# Editing a nanobody against a phosphoribulokinase/uridine kinase domain

The target is a phosphoribulokinase/uridine kinase domain-containing protein from leotiomyceta.

Target sequence: MFSSLSPPKARFDSSRSSSPQESKRIVVGIAGVPGSGKTTLASLTAARVNELYLESHRDEDPVAVAVPMDGFHYTREHLAGMANAAEAIHRRGAAFTFDAEGFRRLIESLTAPESKTVTAPSFDHATKDPVADAITIPPSTRIVLVEGNYCALDKPVWRDAAALLTERWFIDTPPSLAHQRLATRHLASGIVATAEEGWARATGPDDLNAQEIRACRLPCDEVLLIT

Starting nanobody, numbered sequentially along the chain: QVQLVESGGGLVQAGGSLRLSCAASGRTAIIYAMGWFRQAPGKERESVAAIDWKSGNTHYADSVKGRFTISRDNSKNTVYLQMNSLKPEDTAVYYCAAAASLSITDEDAYAYWGQGTQVTVSS

This is the structural model for those sequences.
């Protein structure tokens, strides 16, 4: 039975999450390999939490939001300026092509004892670059589902961010399913022109990222088997 | 539980205009963004336009920039897509979608979907 769609009890305690000034937020990191379904899980979970919360708090703001890590991609201009630019451009999506310090600062801000408005970058899928301060998370948001490949990565800076999370969830997706989903996405997004190119990228550079994610995974509170 | 109902589709001559509407009902307070997607026969569904409720920031696919405008009436929980200078390539089923995520161009961030409305542009 798939138990990963049930929110943790602490995250559904709306009486505790509705006091924005006096308690720290619940911040859940949802990690997994590229193509594992992190974004969908985060979005559906946030939607379900808000549905339950607003049943008894009808005229209030939603308390949960899903926030992607993809806004922390370094810009293409930044990658081109790196000492290893050719590798960085080829390997875009690998952990070293993200602003890990920026991500750590986001998690610190979200988990601060006194909640304030927090901003985060978004990723513009048309331009393939991040947009600074495009996401605003008000103090009334008490539950944040941060999703990204590296939310549970045991590497410098990434592990510091992961240590601040309330919980870490990992989506354990069969490699063949992850490759298929990712190849389809590459074609749909225009990163590649053909299905064969999408498959090659999913099983090449993206798979190197998947290997690192699995090999360097921190302990997670939930491991969600997707079939 | 959010229901989305599209309207305004139909047949139009190339160069013409249509205005799509999407009415959201149910627990609409959970919506952070709404967008329009389209799917032509045999093609993958693609993002057309999206709007962030709080910031008002909009996004458009390159193929529709300057021709399409997304807008919202918060008092009616309705989003609109004004489509001008229509081309045969715009022929598709257009879907309204609503997100509980702040990544407004990613289809996977959209938790609620309408039934779709057909737009056909004749040459």
């Amino acid at each position: 039975m798939f138990s990963s769609l049930s929110p943790p009890k602490a995250r559904f305690d709306s009486s505790r999450s509705s006091s924005p000034q006096e308690s720290k937020r619940i911040v859940v990191g949802i990690a997994g390999v590229p193509g594992s379904g992190k974004t969908t899980l985060a979005s559906l979970t946030a939607a379900r939490v808000n549905e339950l919360y607003l049943e008894s708090h009808r005229d209030e703001d939603p308390v949960a939001v899903a926030v992607p890590m993809d806004g922390f991609h370094y810009t293409r201009e930044h990658l081109a300026g790196m000492a290893n630019a050719a590798e960085a451009i080829h390997r875009r999506g690998a952990a070293f092509t993200f602003d890990a310090e920026g991500f750590r600062r986001l998690i610190e801000s979200l988990t601060a004892p006194e909640s304030k408005t927090v901003t985060a970058p978004s990723f513009d899928h048309a331009t393939k670059d991040p947009v600074a301060d495009a996401i605003t998370i008000p103090p009334s948001t008490r539950i944040v589902l941060v999703e990204g490949n590296y939310c549970a990565l045991d590497k410098p800076v990434w592990r510091d961010a992961a240590a601040l999370l309330t919980e870490r969830w990992f989506i354990d997706t069969p490699p063949s399913l992850a490759h298929q989903r990712l190849a389809t996405r590459h074609l749909a997004s225009g990163i590649v022109a053909t299905a064969e190119e999408g498959w090659a990228r999913a099983t090449g550079p993206d798979d190197l990222n998947a290997q690192e994610i699995r090999a360097c995974r921190l302990p997670c509170d939930e491991v969600l088997l997707i079939t | 539980q959010v229901q989305l109902v599209e309207s305004g589709g139909g047949l139009v001559q190339a160069g013409g205009s249509l205005r799509l509407s999407c009415a959201a009902s149910g627990r609409t307070a959970i919506i952070y963004a709404m967008g329009w997607f389209r799917q032509a026969p045999g093609k993958e569904r693609e993002s057309v336009a999206a709007i962030d409720w709080k910031s008002g920031n909009t996004h458009y696919a390159d193929s529709v920039k300057g021709r399409f405008t997304i807008s919202r009436d918060n008092s009616k929980n309705t989003v609109y897509l004004q489509m001008n200078s229509l081309k045969p390539e715009d022929t598709a089923v257009y879907y309204c979608a609503a997100a509980a995520s702040l990544s407004i161009t990613d289809e996977d961030a959209y938790a609620y979907w309408g039934q779709g409305t057909q737009v056909t542009v004749s040459s």

Nothing here was measured: all structures and effects on binding are computational predictions.

## The CDR1 and CDR2 loops

The first mutant carried S55N in CDR2. The starting design had no reliable pose, so Ser55 had no known partners. The mutant was predicted to bind about as tightly as the start, which remained the working design. It also failed to settle on the target.

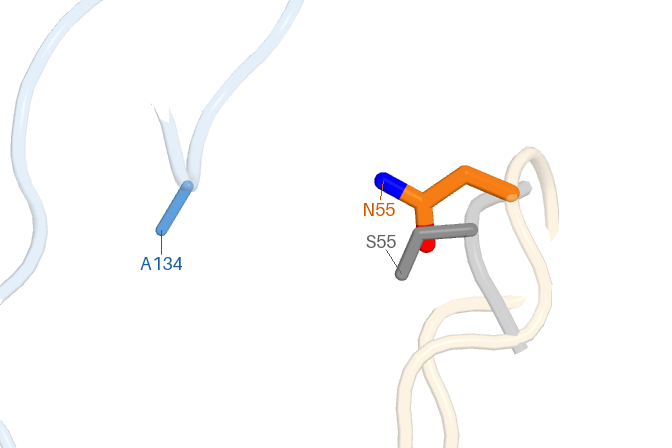
S55N with target Ala134; in close-ups the old side chain is gray, the new one orange and the target's residues blue. Each close-up shows one of several predicted models, with close polar atoms joined by dashes; the discussion ignores those that don't recur across predictions.

Y32W/K54R changed Tyr32 in CDR1 and Lys54 in CDR2, neither with defined contacts. Predicted binding was far tighter, and this became the working design. Trp32 lay against target Pro62, Val65, Pro138 and Thr141 and hydrogen-bonded to the Ala64 backbone. Arg54 formed a salt bridge with target Asp61 and rested on Pro62. An indole offers both a broad nonpolar face and a hydrogen-bond donor, which plausibly suited this patch, though neither edit was tested alone.

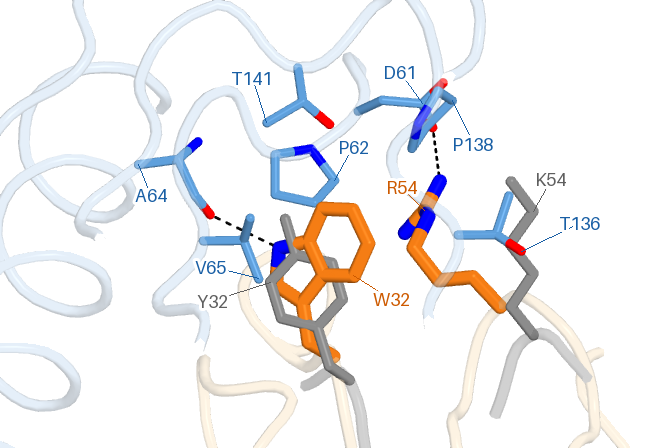
Y32W/K54R with target Asp61, Pro62, Ala64, Val65 and Pro138.

## CDR1 and CDR3 around the target's helices and strands

A29L/Y110F altered CDR1's Ala29, which grazed target Leu54, Glu60 and Pro62, and CDR3's Tyr110, which had no lasting contact. The mutant was predicted to perform worse than the working design and was dropped. Leu29 grazed the same residues and Phe110 only brushed target Ser43. The contacts did not explain the decline.

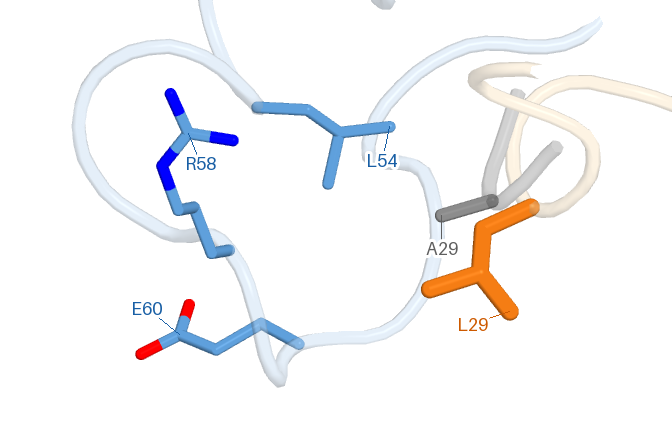
A29L with target Leu54, Arg58 and Glu60.

Y112W replaced a CDR3 tyrosine that sat on target Ala47 and hydrogen-bonded to Glu51. With this edit, computed binding was essentially unchanged, and Tyr112 stayed. Tryptophan kept the Ala47 contact without the hydrogen bond, suggesting that the ring mattered more than the hydroxyl.

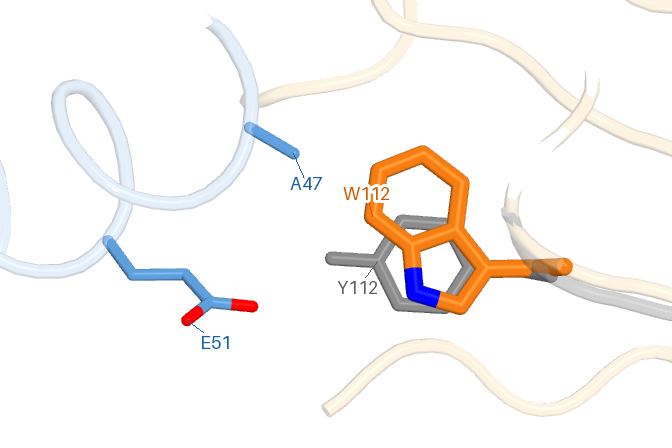
Y112W with target Ala47 and Glu51.

A29G/L102E changed the lightly engaged Ala29 together with CDR3's Leu102, which lay on target Val65 and Ile135 and paired backbone to backbone with Ala66. In the model it performed worse than the working design and was discarded. Gly29 still made only glancing contacts. Glu102 kept the backbone pairing and Ile135 but traded Val65 for Val67. Placing a charge among nonpolar strand residues was probably costly, although glycine may also have loosened CDR1.

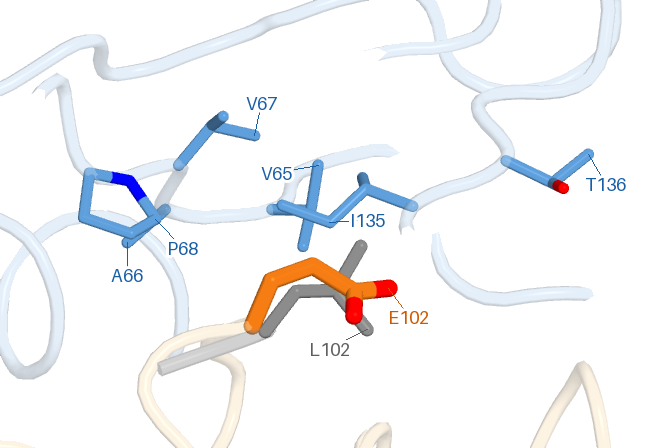
L102E with target Val65, Ala66, Val67 and Ile135.

## CDR2 and the neighboring loops

S55N/T105S changed Ser55, which had no stable partner, and CDR3's Thr105, which skimmed target His125. The mutant was predicted to bind more tightly and became the working design. Asn55 hydrogen-bonded to target Thr136 and the Ala134 backbone, Ser105 lightly touched Phe123 and His125, and the binder's Arg54 lost its salt bridge. With a pose now established, the longer amide may have reached a strand that serine could not, but the smaller residue at 105 could equally have helped.

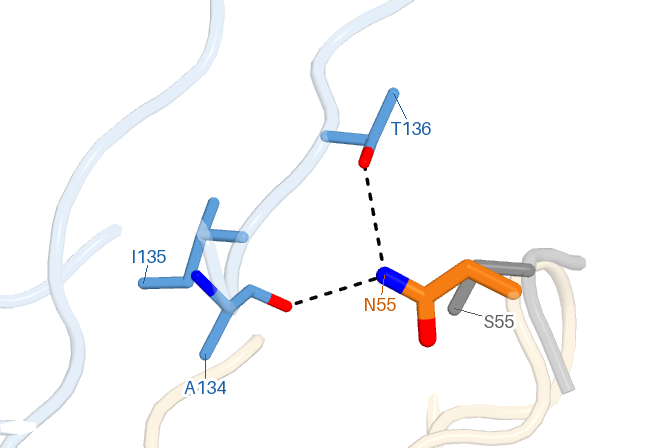
S55N with target Ala134, Ile135 and Thr136.

R54S/S101A shortened Arg54, which rested on target Pro62, and removed the hydroxyl of CDR3's Ser101, which lay against target Ser43. Predicted binding was far weaker, and the edits were rejected. No dependable pose remained. Either side chain may have helped seat its loop.

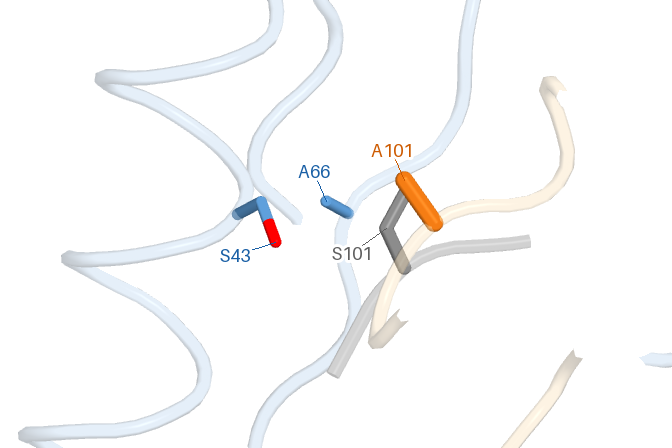
S101A with target Ser43 and Ala66.

R27K exchanged a CDR1 arginine that hydrogen-bonded to the backbone of target Leu54. It was predicted to perform on par with the working design, which kept Arg27. Lysine only brushed target Glu51 and Glu55, and the binder's His59 lost a hydrogen bond to target Asp124. Neither lost bond seemed essential.

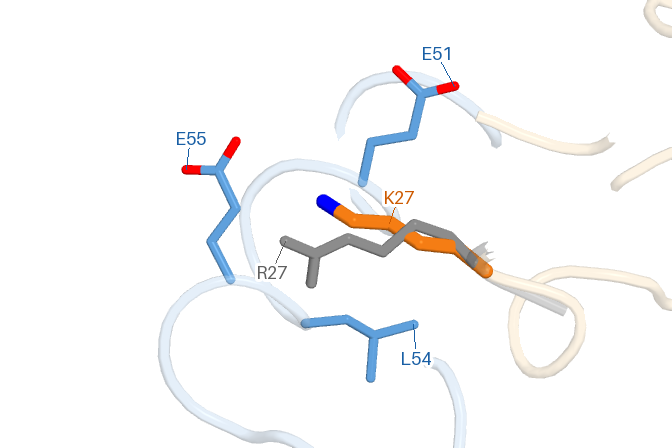
R27K with target Glu51, Leu54 and Glu55.

I30R replaced CDR1's Ile30, which leaned on Asn50 in a target helix. The edit greatly weakened computed binding and was not kept. The mutant had no reliable pose. A long, charged side chain probably fitted poorly where a compact, nonpolar one had sat.

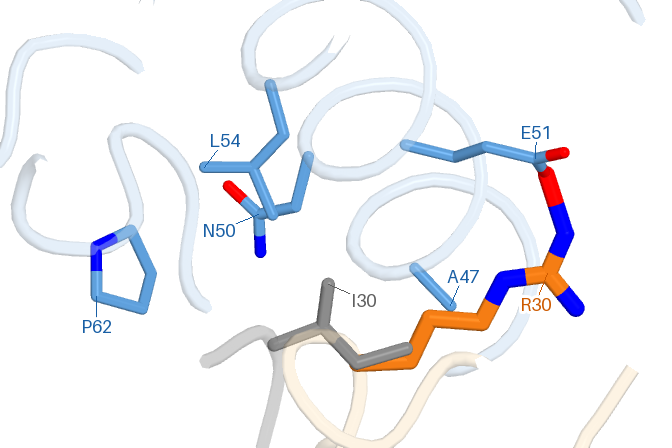
I30R with target Ala47, Asn50, Glu51 and Leu54.

## CDR3 along the target's Ser43 and Leu44

A111I enlarged Ala111, which only just reached target Leu44. In the model it performed better and became the working design. Ile111 sat against target Ser43 and Leu44. Elsewhere in CDR3, the Ala100 backbone gained a hydrogen bond to target Ser43, Ser101 settled on Ala66, and Ser105 bonded to the Phe123 backbone. The branched side chain likely filled a gap beside the helix and steadied the loop.

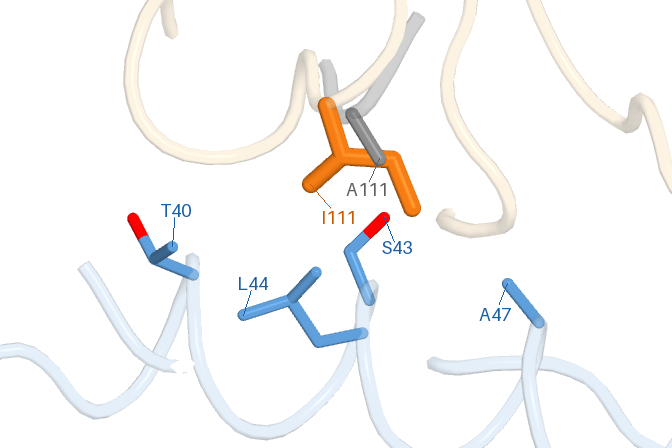
A111I with target Thr40, Ser43, Leu44 and Ala47.

S101G/I111S trimmed Ser101, resting on target Ala66, and Ile111, resting on Ser43 and Leu44. The mutant was predicted to bind far less tightly and was dropped. Both new residues made only faint contacts. The binder's Ala100 lost its bond to target Ser43, and His59 let go of target Asp124 and Ala126. Lost packing and a more flexible loop probably outweighed the contacts gained elsewhere.

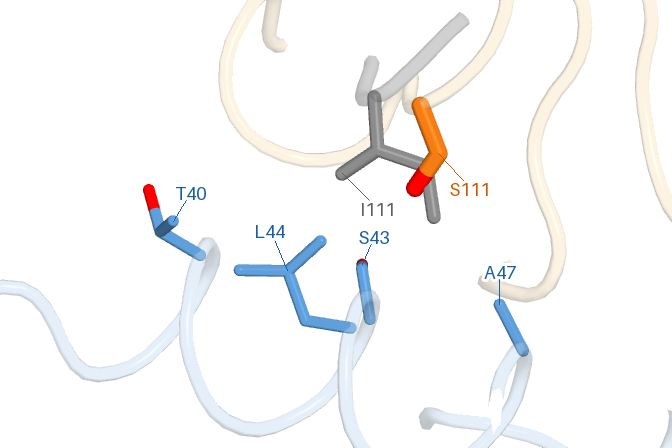
I111S with target Thr40, Ser43, Leu44 and Ala47.

A99I/A109F enlarged Ala99, which grazed target Ser43, and Ala109, whose backbone hydrogen-bonded to it. Predicted binding was much weaker, and both alanines stayed. The mutant found no dependable pose. With CDR3 so close to the helix, one or both positions probably lacked room for bulk.

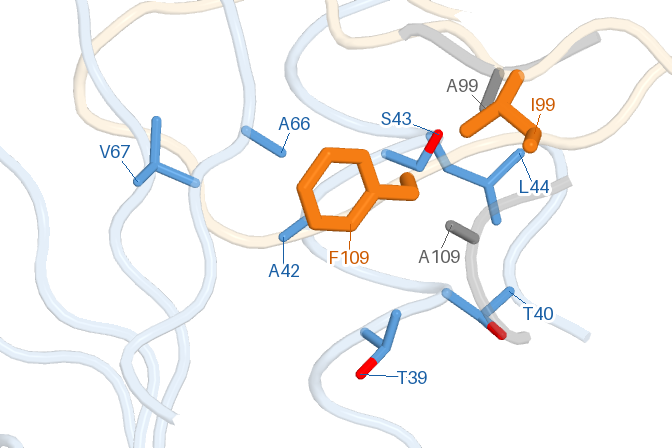
A99I/A109F laid onto the earlier design's pose, with target Thr39, Thr40, Ser43, Leu44 and Ala66.

D106L/I111Y changed Asp106, which lay on target His125, and Ile111, on Ser43 and Leu44. It was predicted to perform worse than the working design and was set aside. Leu106 kept His125, while Tyr111 held only Leu44. The binder's Ser103 gained a hydrogen bond to target Glu147, but Ala100 and Ser105 lost theirs to Ser43 and Phe123. The ring may have shifted the loop, though removing the charge at 106 could also have hurt.

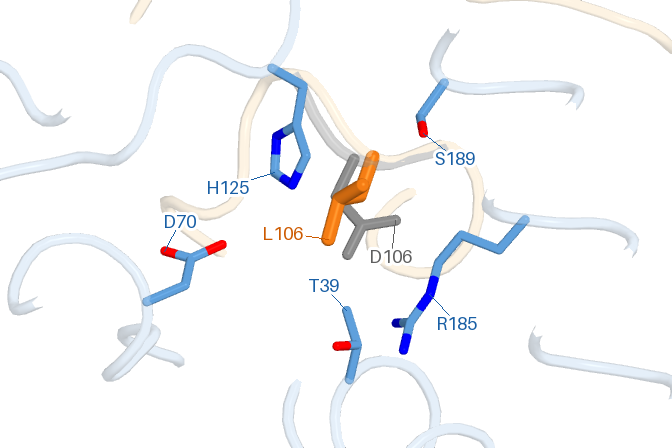
D106L with target Thr39, Asp70, His125 and Arg185.

## CDR3 and CDR2 across the target's strands and nearby helix

L102W/S105N altered Leu102, which lay on target Val65 and Ile135 and paired with the Ala66 backbone, and Ser105, which hydrogen-bonded to Phe123 and His125. The pair greatly weakened computed binding and was rejected. Trp102 kept leucine's contacts, but Asn105 merely leaned on His125. The binder's Asn55 and Asn57 lost their bonds to target Ala134, and Trp32 left Pro138. The larger residues may have pushed the neighboring loops off the target.

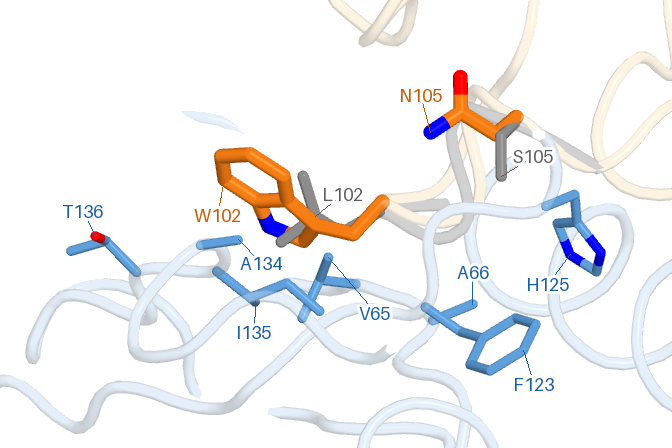
L102W/S105N with target Val65, Ala66, Phe123, His125 and Ile135.

D52K/S101F changed CDR2's Asp52, which brushed target Ala134, and Ser101, on Ala66. In the model it performed far worse and was discarded. Lys52 bonded to the Ala134 backbone, and Phe101 pressed on target Thr39, Ala42, Ser43, Ala66, Val67, Pro68 and Glu147. Yet Asn55 and Asn57 again lost Ala134, and Trp32 lost Pro138. A wedged ring or the reversed charge may have displaced them; added contacts need not mean a better fit.

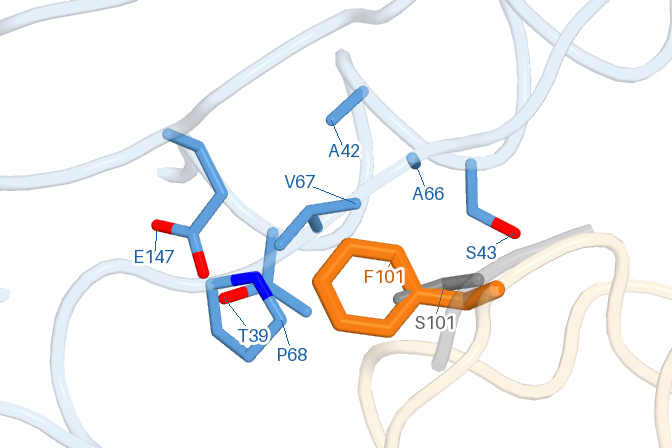
S101F with target Thr39, Ser43, Ala66, Pro68 and Glu147.

D108T replaced CDR3's Asp108, which touched target Thr39, bonded through its backbone to Thr40 and formed a salt bridge with Arg185. The mutant was predicted to bind about as tightly as the working design, which kept Asp108. Threonine retained only backbone bonding to Thr40. The salt bridge apparently contributed little, as is common when water competes for both charges.

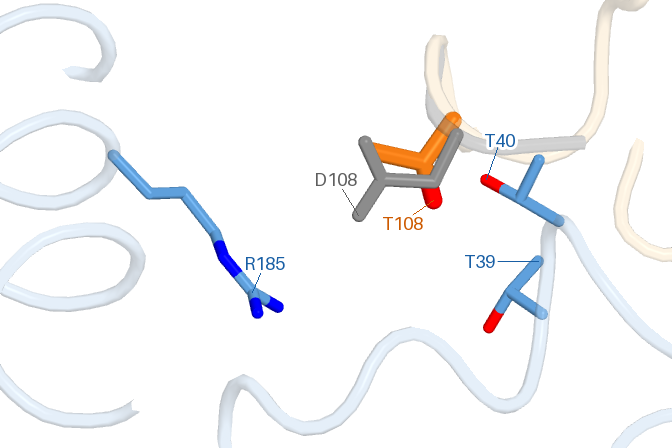
D108T with target Thr39, Thr40 and Arg185.

N55G/A100G removed the side chains of Asn55, bonded to the target Ala134 backbone, and Ala100, which lay on Ala46 and Ala47 while its backbone bonded to Ser43 and Ala66. Predicted binding was about the same, so the working design stood. Gly55 had no lasting contact, and Gly100 kept only the backbone bonds. The binder's Trp32, Arg54 and Asn57 gained packing on target Ala64, Pro62 and Ala134, respectively, perhaps compensating.

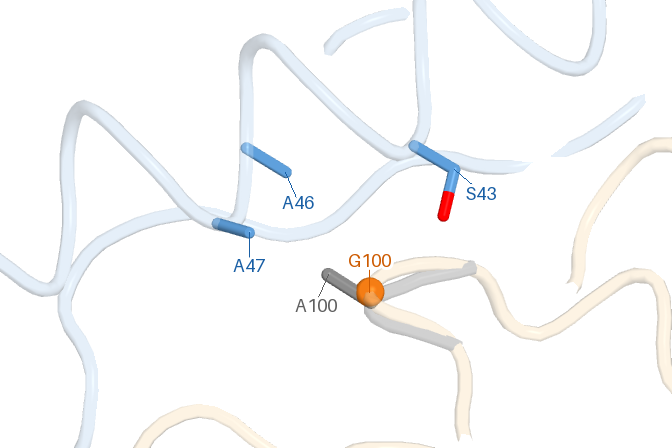
A100G with target Ser43, Ala46 and Ala47.

## The whole interface

The best design carried Y32W/K54R/S55N/T105S/A111I. It had a well-defined modelled interface and was predicted to bind far better than the start.

Final sequence: QVQLVESGGGLVQAGGSLRLSCAASGRTAIIWAMGWFRQAPGKERESVAAIDWRNGNTHYADSVKGRFTISRDNSKNTVYLQMNSLKPEDTAVYYCAAAASLSISDEDAYIYWGQGTQVTVSS

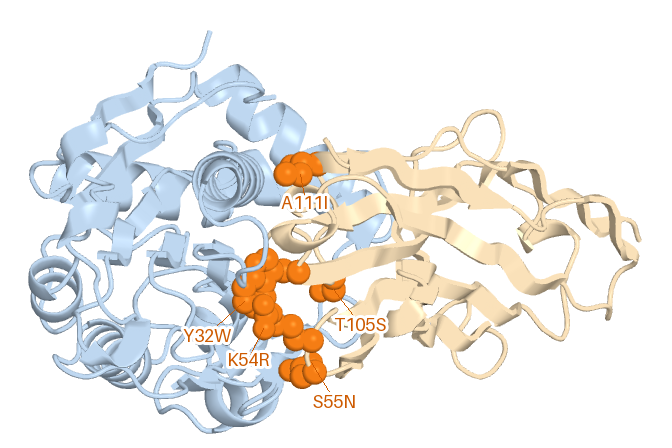
The final complex, with the target pale blue, the binder pale orange and side chains that differ from the start as orange spheres.

The predictions favored a binder with CDR3 fitted closely between the target's Thr39–Ala47 helix and Ala64–Pro68 strand, held by backbone hydrogen bonds from binder positions 100, 102, 108 and 109. Nonpolar side chains supported it: Trp32 on target Pro62, Val65 and Pro138, Ile30 on Asn50, Leu102 on Val65 and Ile135, and Ile111 on Ser43 and Leu44. Small serines suited binder positions 101 and 105, the latter bonding to target Phe123 and His125. Only positions 30 and 111 among these were tested by single edits.

Binder positions 27, 55, 100, 108 and 112 tolerated the substitutions tried. Arg54 arrived with the large gain, but it made no steady contact in the final model and its role remained uncertain.

The predictions disfavored arginine at binder position 30. They also disfavored pairs of edits that added bulk at 99, 101, 102, 105 or 109, put a charge at 102, stripped the hydroxyl from 101, or replaced Ile111 with serine or tyrosine. Overall, they favored nonpolar side chains sized to their sites, with enough room left for the backbone to meet the target.